Student: The target is bis(5'-adenosyl)-triphosphatase.

Target sequence: MLAVRRERGNISSAMATLRFGHHVVSATVVFLRSELSFGIVNRKPVLPGHVLVCPLRPAERLCDLRPDEVSDLFVTAQRVAGAIGKHYGATSLTLAVQDGPEAGQTVKHVHVHLLPRHAGDFSRNDDVYVELQNHDRVESEEEAPFRSLPDMEREAAELRTYFM

Starting binder: MSEEDELSEDDKEEIREHIDKYFGLFKGQDINLKFTFRFPKLSEEGVEKLRRFLENDEDVVIVGELVAYPEGDEWVVEVMLRRRR

Tutor: All structures and binding outcomes here are computational predictions, and none has been measured.

Student: How does D10N + L33V, the variant written D10->N + L33->V, fare? Binder D10 lies against target R8, and L33, in the binder's first strand, against target A16.

Tutor: It ranks lower than the starting design, which remains the baseline. No reliable binding pose emerges. The shorter valine may reach target A16 less well, but the loss of aspartate's charge beside target R8 could also matter.

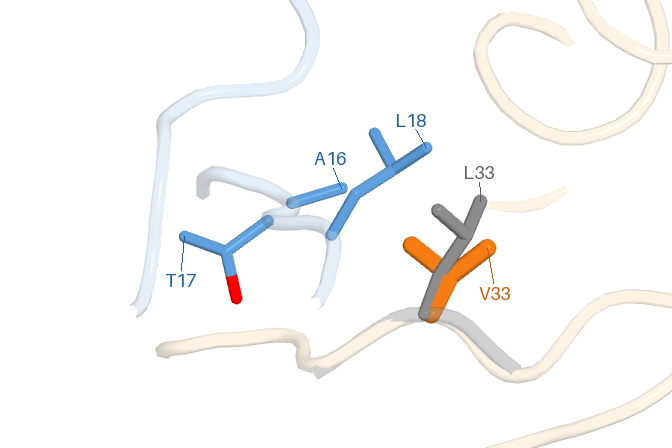
L33->V overlaid on the earlier pose near target A16, T17 and L18, with the old side chain gray, the new one orange and target residues blue. Dashes in these pictures mark polar contacts in a single prediction; the text goes by what most predictions agree on, which may be fewer bonds.

Student: What about H18->S? That histidine, in the binder's first helix, rests on target A14.

Tutor: This variant ranks far higher and becomes the baseline. Serine still touches target A14 and now hydrogen-bonds to its backbone. Binder D11 gains a bond to the backbone of target I11, and binder F37 also meets I11, though binder F26 leaves target A27. A small hydroxyl side chain probably lets the helix settle where the ring was too bulky.

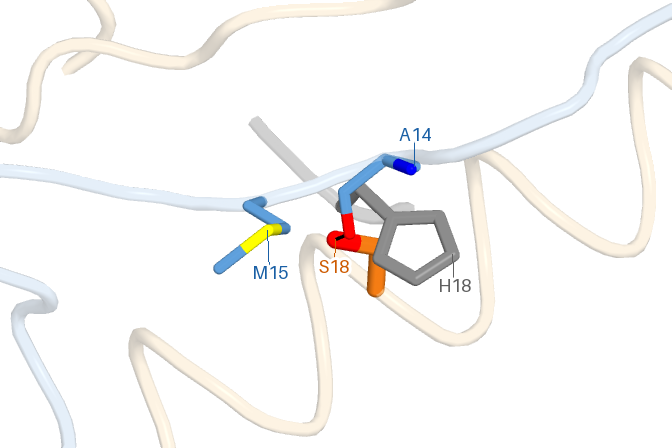
H18->S beside target A14 and M15.

Student: And D11->M + Y22->V, in the same helix? D11 touches target G9, N10 and I11, bonding to the backbone of the latter two, while Y22 covers target M15, A16, A27 and T28.

Tutor: The pair ranks far lower, and the binder cannot be placed with confidence. Methionine's side chain cannot reproduce aspartate's hydrogen bonds, a plausible cause, though its effect is not separated from valine's.

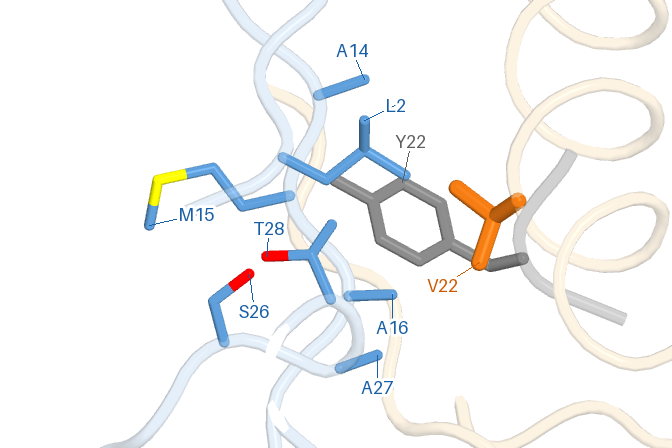
Y22->V with target M15, A16, A27 and T28.

Student: What happens with Y22->L + F37->W? Y22 covers that same patch, and F37, in the first strand, contacts target I11 and A14.

Tutor: It ranks far below the baseline, without a dependable pose. Tryptophan may be too large for the space beside target I11 and A14, but the leucine could contribute.

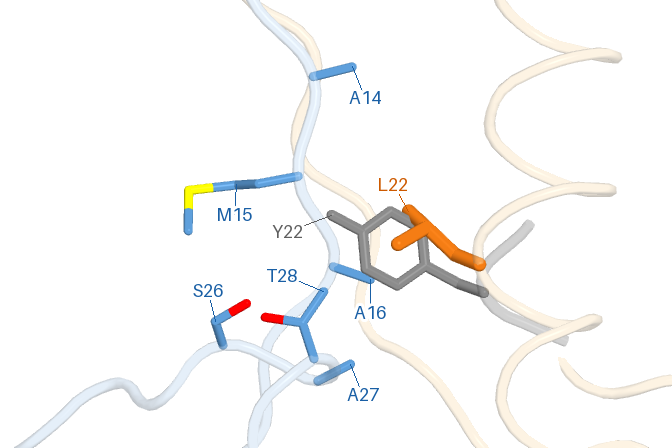
Y22->L among target M15, A16, A27 and T28.

Student: And F37->I alone, replacing the ring that meets target I11 and A14?

Tutor: The ranking is about the same, so the baseline keeps phenylalanine. Isoleucine makes both contacts, suggesting that a moderately sized hydrophobic side chain serves here without being aromatic.

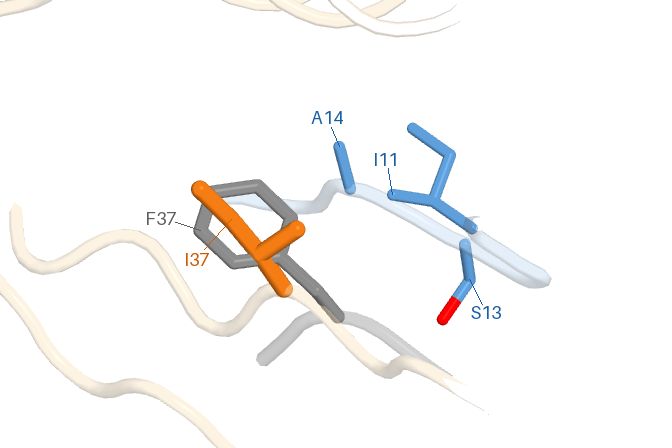
F37->I near target I11, S13 and A14.

Student: How about F26->E + Q29->E, in the loop after the first helix? F26 sits against target V30 and R33, and Q29 just grazes that arginine.

Tutor: This ranks far lower, and no trustworthy pose is found. Glutamates might seem suited to a nearby arginine, but removing the ring probably sacrifices nonpolar packing on target V30. Neither change is isolated here.

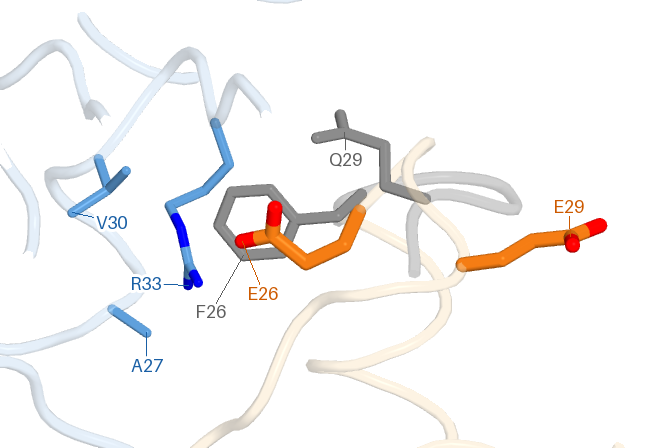
F26->E + Q29->E overlaid on the earlier pose, with target A27, V30 and R33.

Student: What does I31->L + T36->R do? Loop residue I31 touches target R33, and T36 pairs its backbone with that of target M15.

Tutor: It ranks higher, and both changes enter the baseline. The earlier contacts persist, while the new arginine lies along target T17 and V24, and binder F35 picks up target M15. The long side chain plausibly adds packing across the paired strands, although leucine may share the credit.

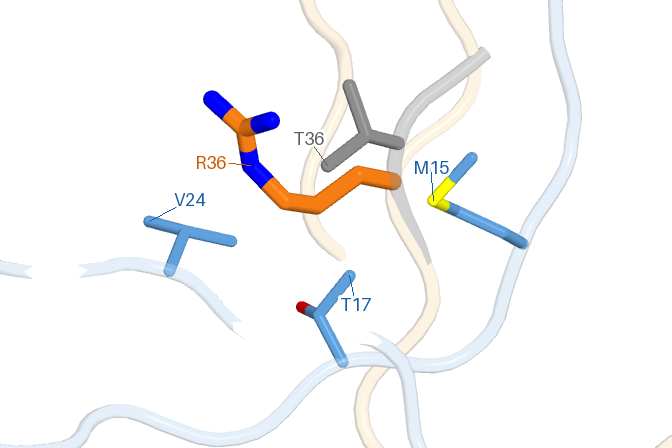
T36->R alongside target M15, T17 and V24.

Student: And F35->W + F39->Y in the first strand? F35 contacts target M15 and A16, and F39 contacts target N10 and I11.

Tutor: The variant ranks far lower, with no convincing placement on the target. Both changes enlarge a ring and add a polar group, so either might disturb a snug hydrophobic fit.

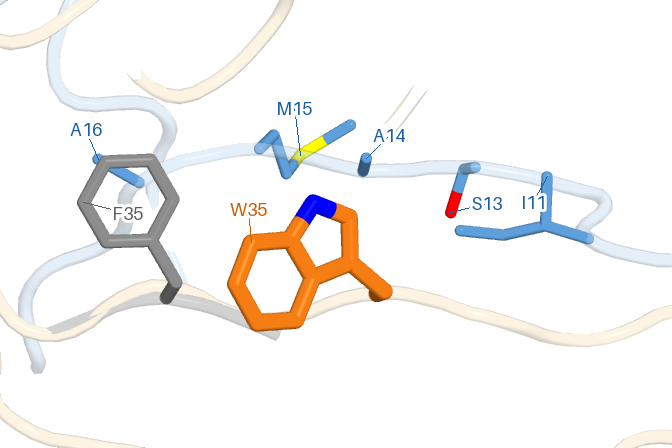
F35->W overlaid on the earlier pose, near target A14, M15 and A16.

Student: What about N32->P + R38->Q? Both positions bond through their backbones, N32 to target R33 and R38 to target S12 and S13.

Tutor: Together they rank higher and are carried forward. Those bonds survive, and glutamine adds packing against target S13. Binder F26 regains target A27, and binder L31 reaches target S34 and E35. Proline may steady the loop while glutamine fits the strand better, but their shares are unknown.

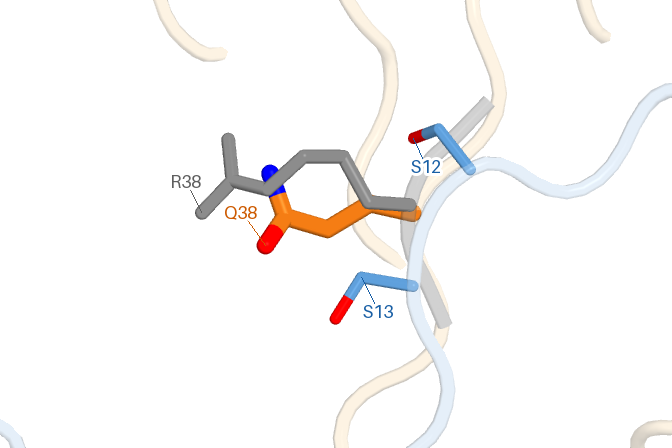
R38->Q beside target S12 and S13.

Student: How does F39->H + K41->R compare? F39 rests on target N10 and I11, and the backbone of K41, just past the strand, bonds to target N10.

Tutor: It ranks lower. Histidine keeps both neighbours, but arginine only brushes target N10, losing the bond, and binder F37 parts from target I11. A more polar ring may be a poorer partner for that isoleucine, though either change could be responsible.

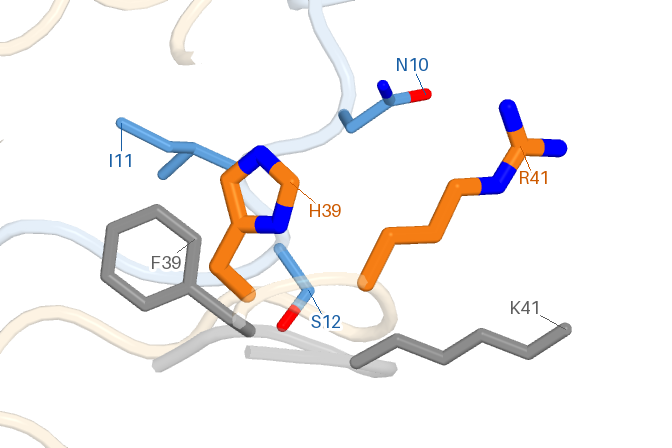
F39->H + K41->R with target N10, I11 and S12.

Student: And S8->W + L33->D? S8, in the loop before the first helix, has only glancing contact with target R8 and G9, while L33 meets target A16.

Tutor: This one ranks far lower despite new contacts. Tryptophan lies against target R8 and G9, and aspartate forms a salt bridge with target R33. However, binder S18 loses its hydrogen bond, and binder Y22 loses target M15 and T28. Putting a charge where leucine covered target A16 probably costs more than the additions return.

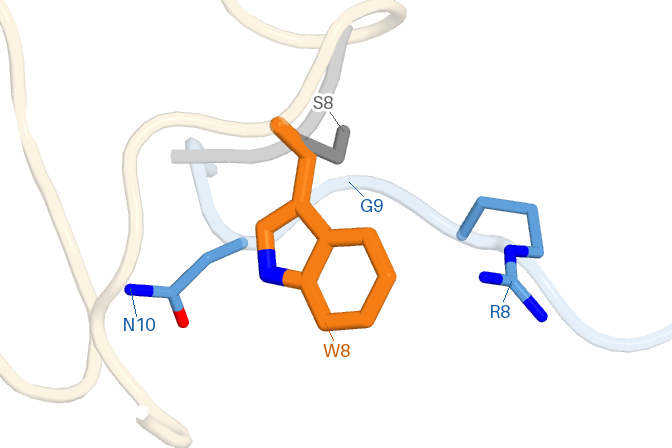
S8->W near target R8, G9 and N10.

Student: What about E13->W, at a helix position with no consistent target contact?

Tutor: The ranking is essentially unchanged, and the baseline stays. Tryptophan finds no lasting partner either, so its extra surface apparently goes unused.

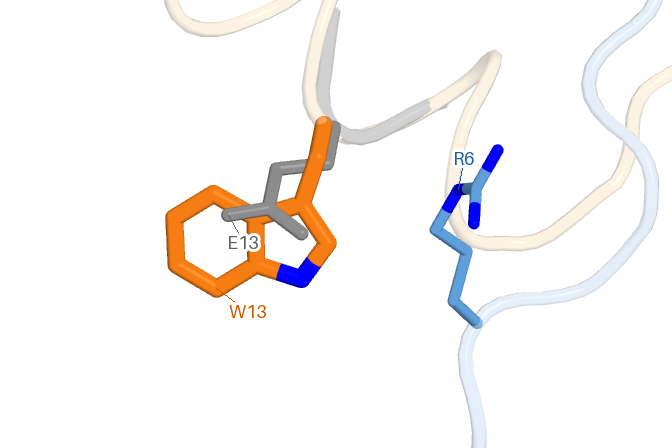
E13->W with target R6.

Student: What comes of L33->D + F37->I? The leucine touches target A16, and the phenylalanine touches target I11 and A14.

Tutor: It ranks far lower, and the binder shifts position. Aspartate has no stable contact, isoleucine moves onto target A16, and binder D11 and S18 lose their bonds to the target backbone. Since F37->I alone is neutral on an earlier baseline, the charge at binder position 33 is the likelier cause.

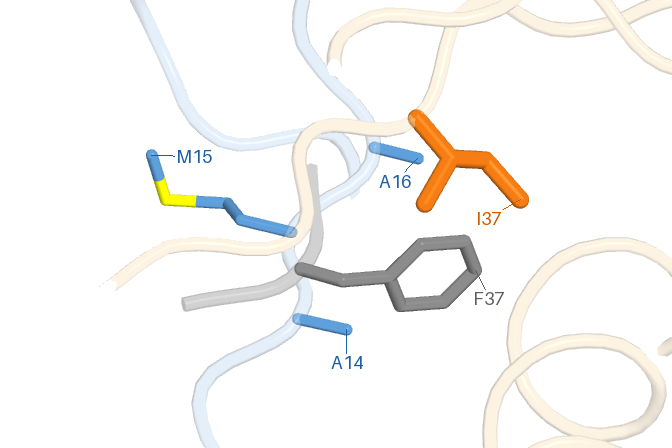
F37->I near target A14, M15 and A16, with the old binder overlaid on the new pose.

Student: And K34->N + P40->A? K34 pairs backbone to backbone with target T17, and P40, just beyond the strand, leans on target N10.

Tutor: It ranks about level with the baseline and is not kept. Asparagine adds a hydrogen bond to target T17, and alanine, which has the backbone NH that proline lacks, bonds to target N10. Binder F35 loses target M15. The new bonds may do little more than replace bonds to water.

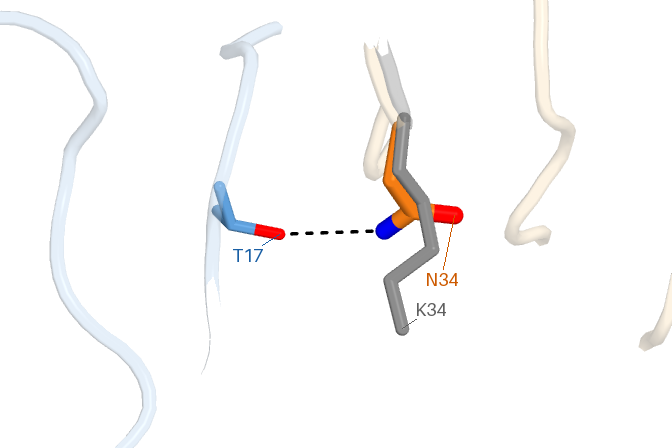
K34->N beside target T17.

Student: How about D11->E + F26->Y? D11 bonds to the backbone of target N10 and I11, and F26 now nestles among target A27, V30, L32 and R33.

Tutor: The pair ranks lower. Glutamate bonds to target N10 but gives up the backbone bonds. Tyrosine bonds to the backbone of target A27 and V30 and touches target R160, leaving L32 and R33. Binder F37, F39 and K41 also lose contacts around target N10 and I11. Even these modest enlargements seem to upset the fit, though either could dominate.

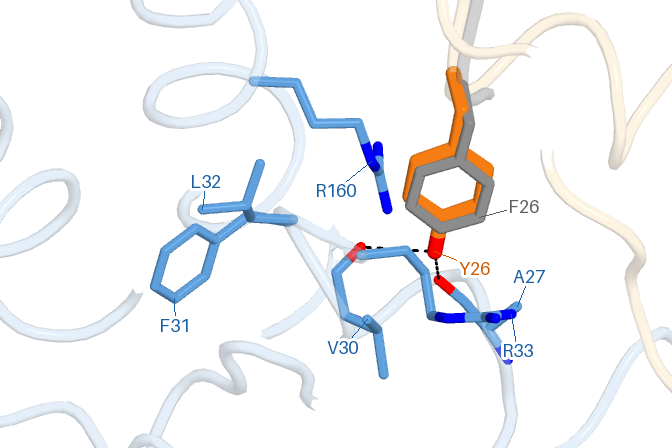
F26->Y among target A27, V30, L32, R33 and R160.

Student: What does K21->E + Y22->N do in the helix? K21 skims target T28, and Y22 spans target M15, A16, A27 and T28.

Tutor: It ranks about the same, leaving the baseline in place. Glutamate has no regular partner, asparagine retains only target A16, and binder L25 gains target A27, perhaps compensating. The tyrosine thus appears replaceable, which points suspicion toward the changes accompanying Y22->V and Y22->L without clearing those two.

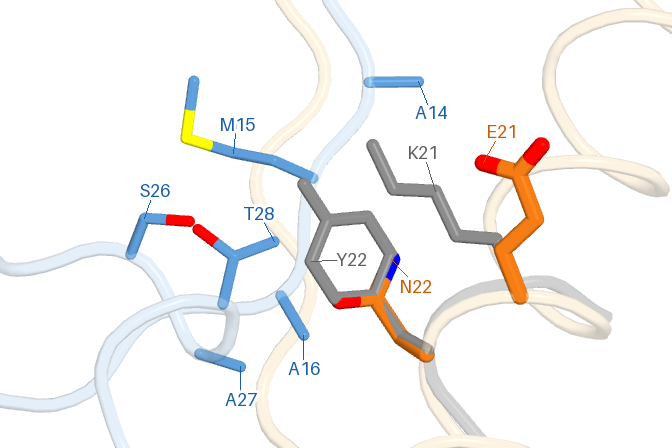
K21->E + Y22->N with target M15, A16, A27 and T28.

Student: And Q29->G + R36->S? Q29 lies against target R33, while R36 touches target T17 and pairs with the backbone of target M15.

Tutor: That variant ranks lower. Glycine makes no steady contact, and serine keeps only the backbone pairing. Binder F35 loses target M15, and binder D11 loses its bond to target N10. New contacts elsewhere, including binder K27 with target M164, do not compensate. This fits a useful role for arginine's packing, though glycine may also loosen the loop.

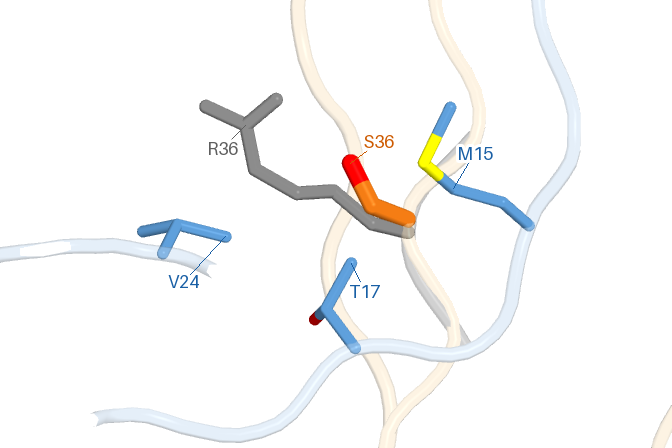
R36->S alongside target M15, T17 and V24.

Student: What about E14->R + L25->R, both in the first helix? E14 contacts target I11, and L25 contacts target T28 and R160.

Tutor: It ranks far lower and yields no reliable pose. An arginine at binder position 25 could be repelled by target R160, but the charge reversal at position 14 may matter too.

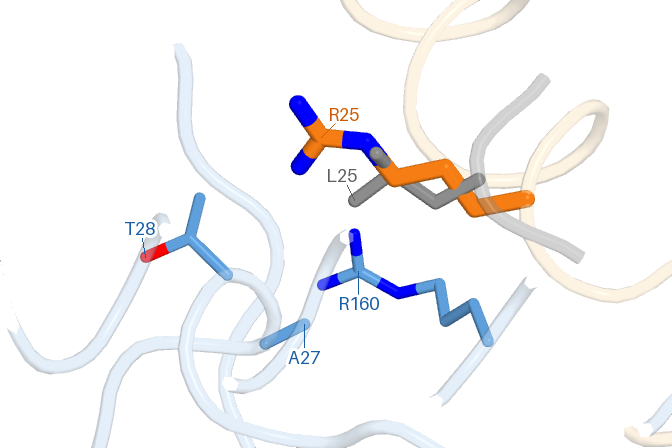
L25->R near target A27, T28 and R160.

Student: Which design is best overall?

Tutor: The baseline carrying H18->S + I31->L + N32->P + T36->R + R38->Q. It ranks far higher than the start, and its interface is predicted with confidence.

Final binder: MSEEDELSEDDKEEIRESIDKYFGLFKGQDLPLKFRFQFPKLSEEGVEKLRRFLENDEDVVIVGELVAYPEGDEWVVEVMLRRRR

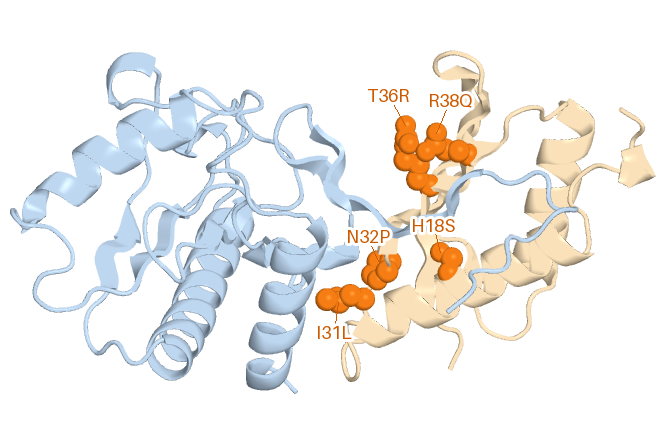
The final complex, with the target pale blue, the binder pale orange and side chains that differ from the start as orange spheres.

Student: So what does this target want from a binder?

Tutor: The predictions favor a strand whose positions 34, 36 and 38 pair with the backbone of target T17, M15, S13 and S12. Hydrophobic binder residues L33, F35, F37 and F39 cover the target stretch from N10 to A16, with isoleucine also tolerated at 37. Arginine at 36 and glutamine at 38 add packing, though their gains come jointly with binder L31 and P32, respectively.

In the binder's helix, the clearest preference is for a small serine at 18, bonding to the backbone of target A14. Aspartate at 11 appears suited to the backbone of target N10 and I11. Binder L25 and F26 supply nonpolar contact around target A27, T28 and V30, while position 22 can accept asparagine, at least beside binder E21.

The predictions disfavor variants that put charge at binder positions 25, 26 or 33, or larger rings at 35, 37 and 39, although all that evidence comes from paired changes. An added hydrogen bond or salt bridge is not expected to strengthen binding when the existing fit is lost to make it.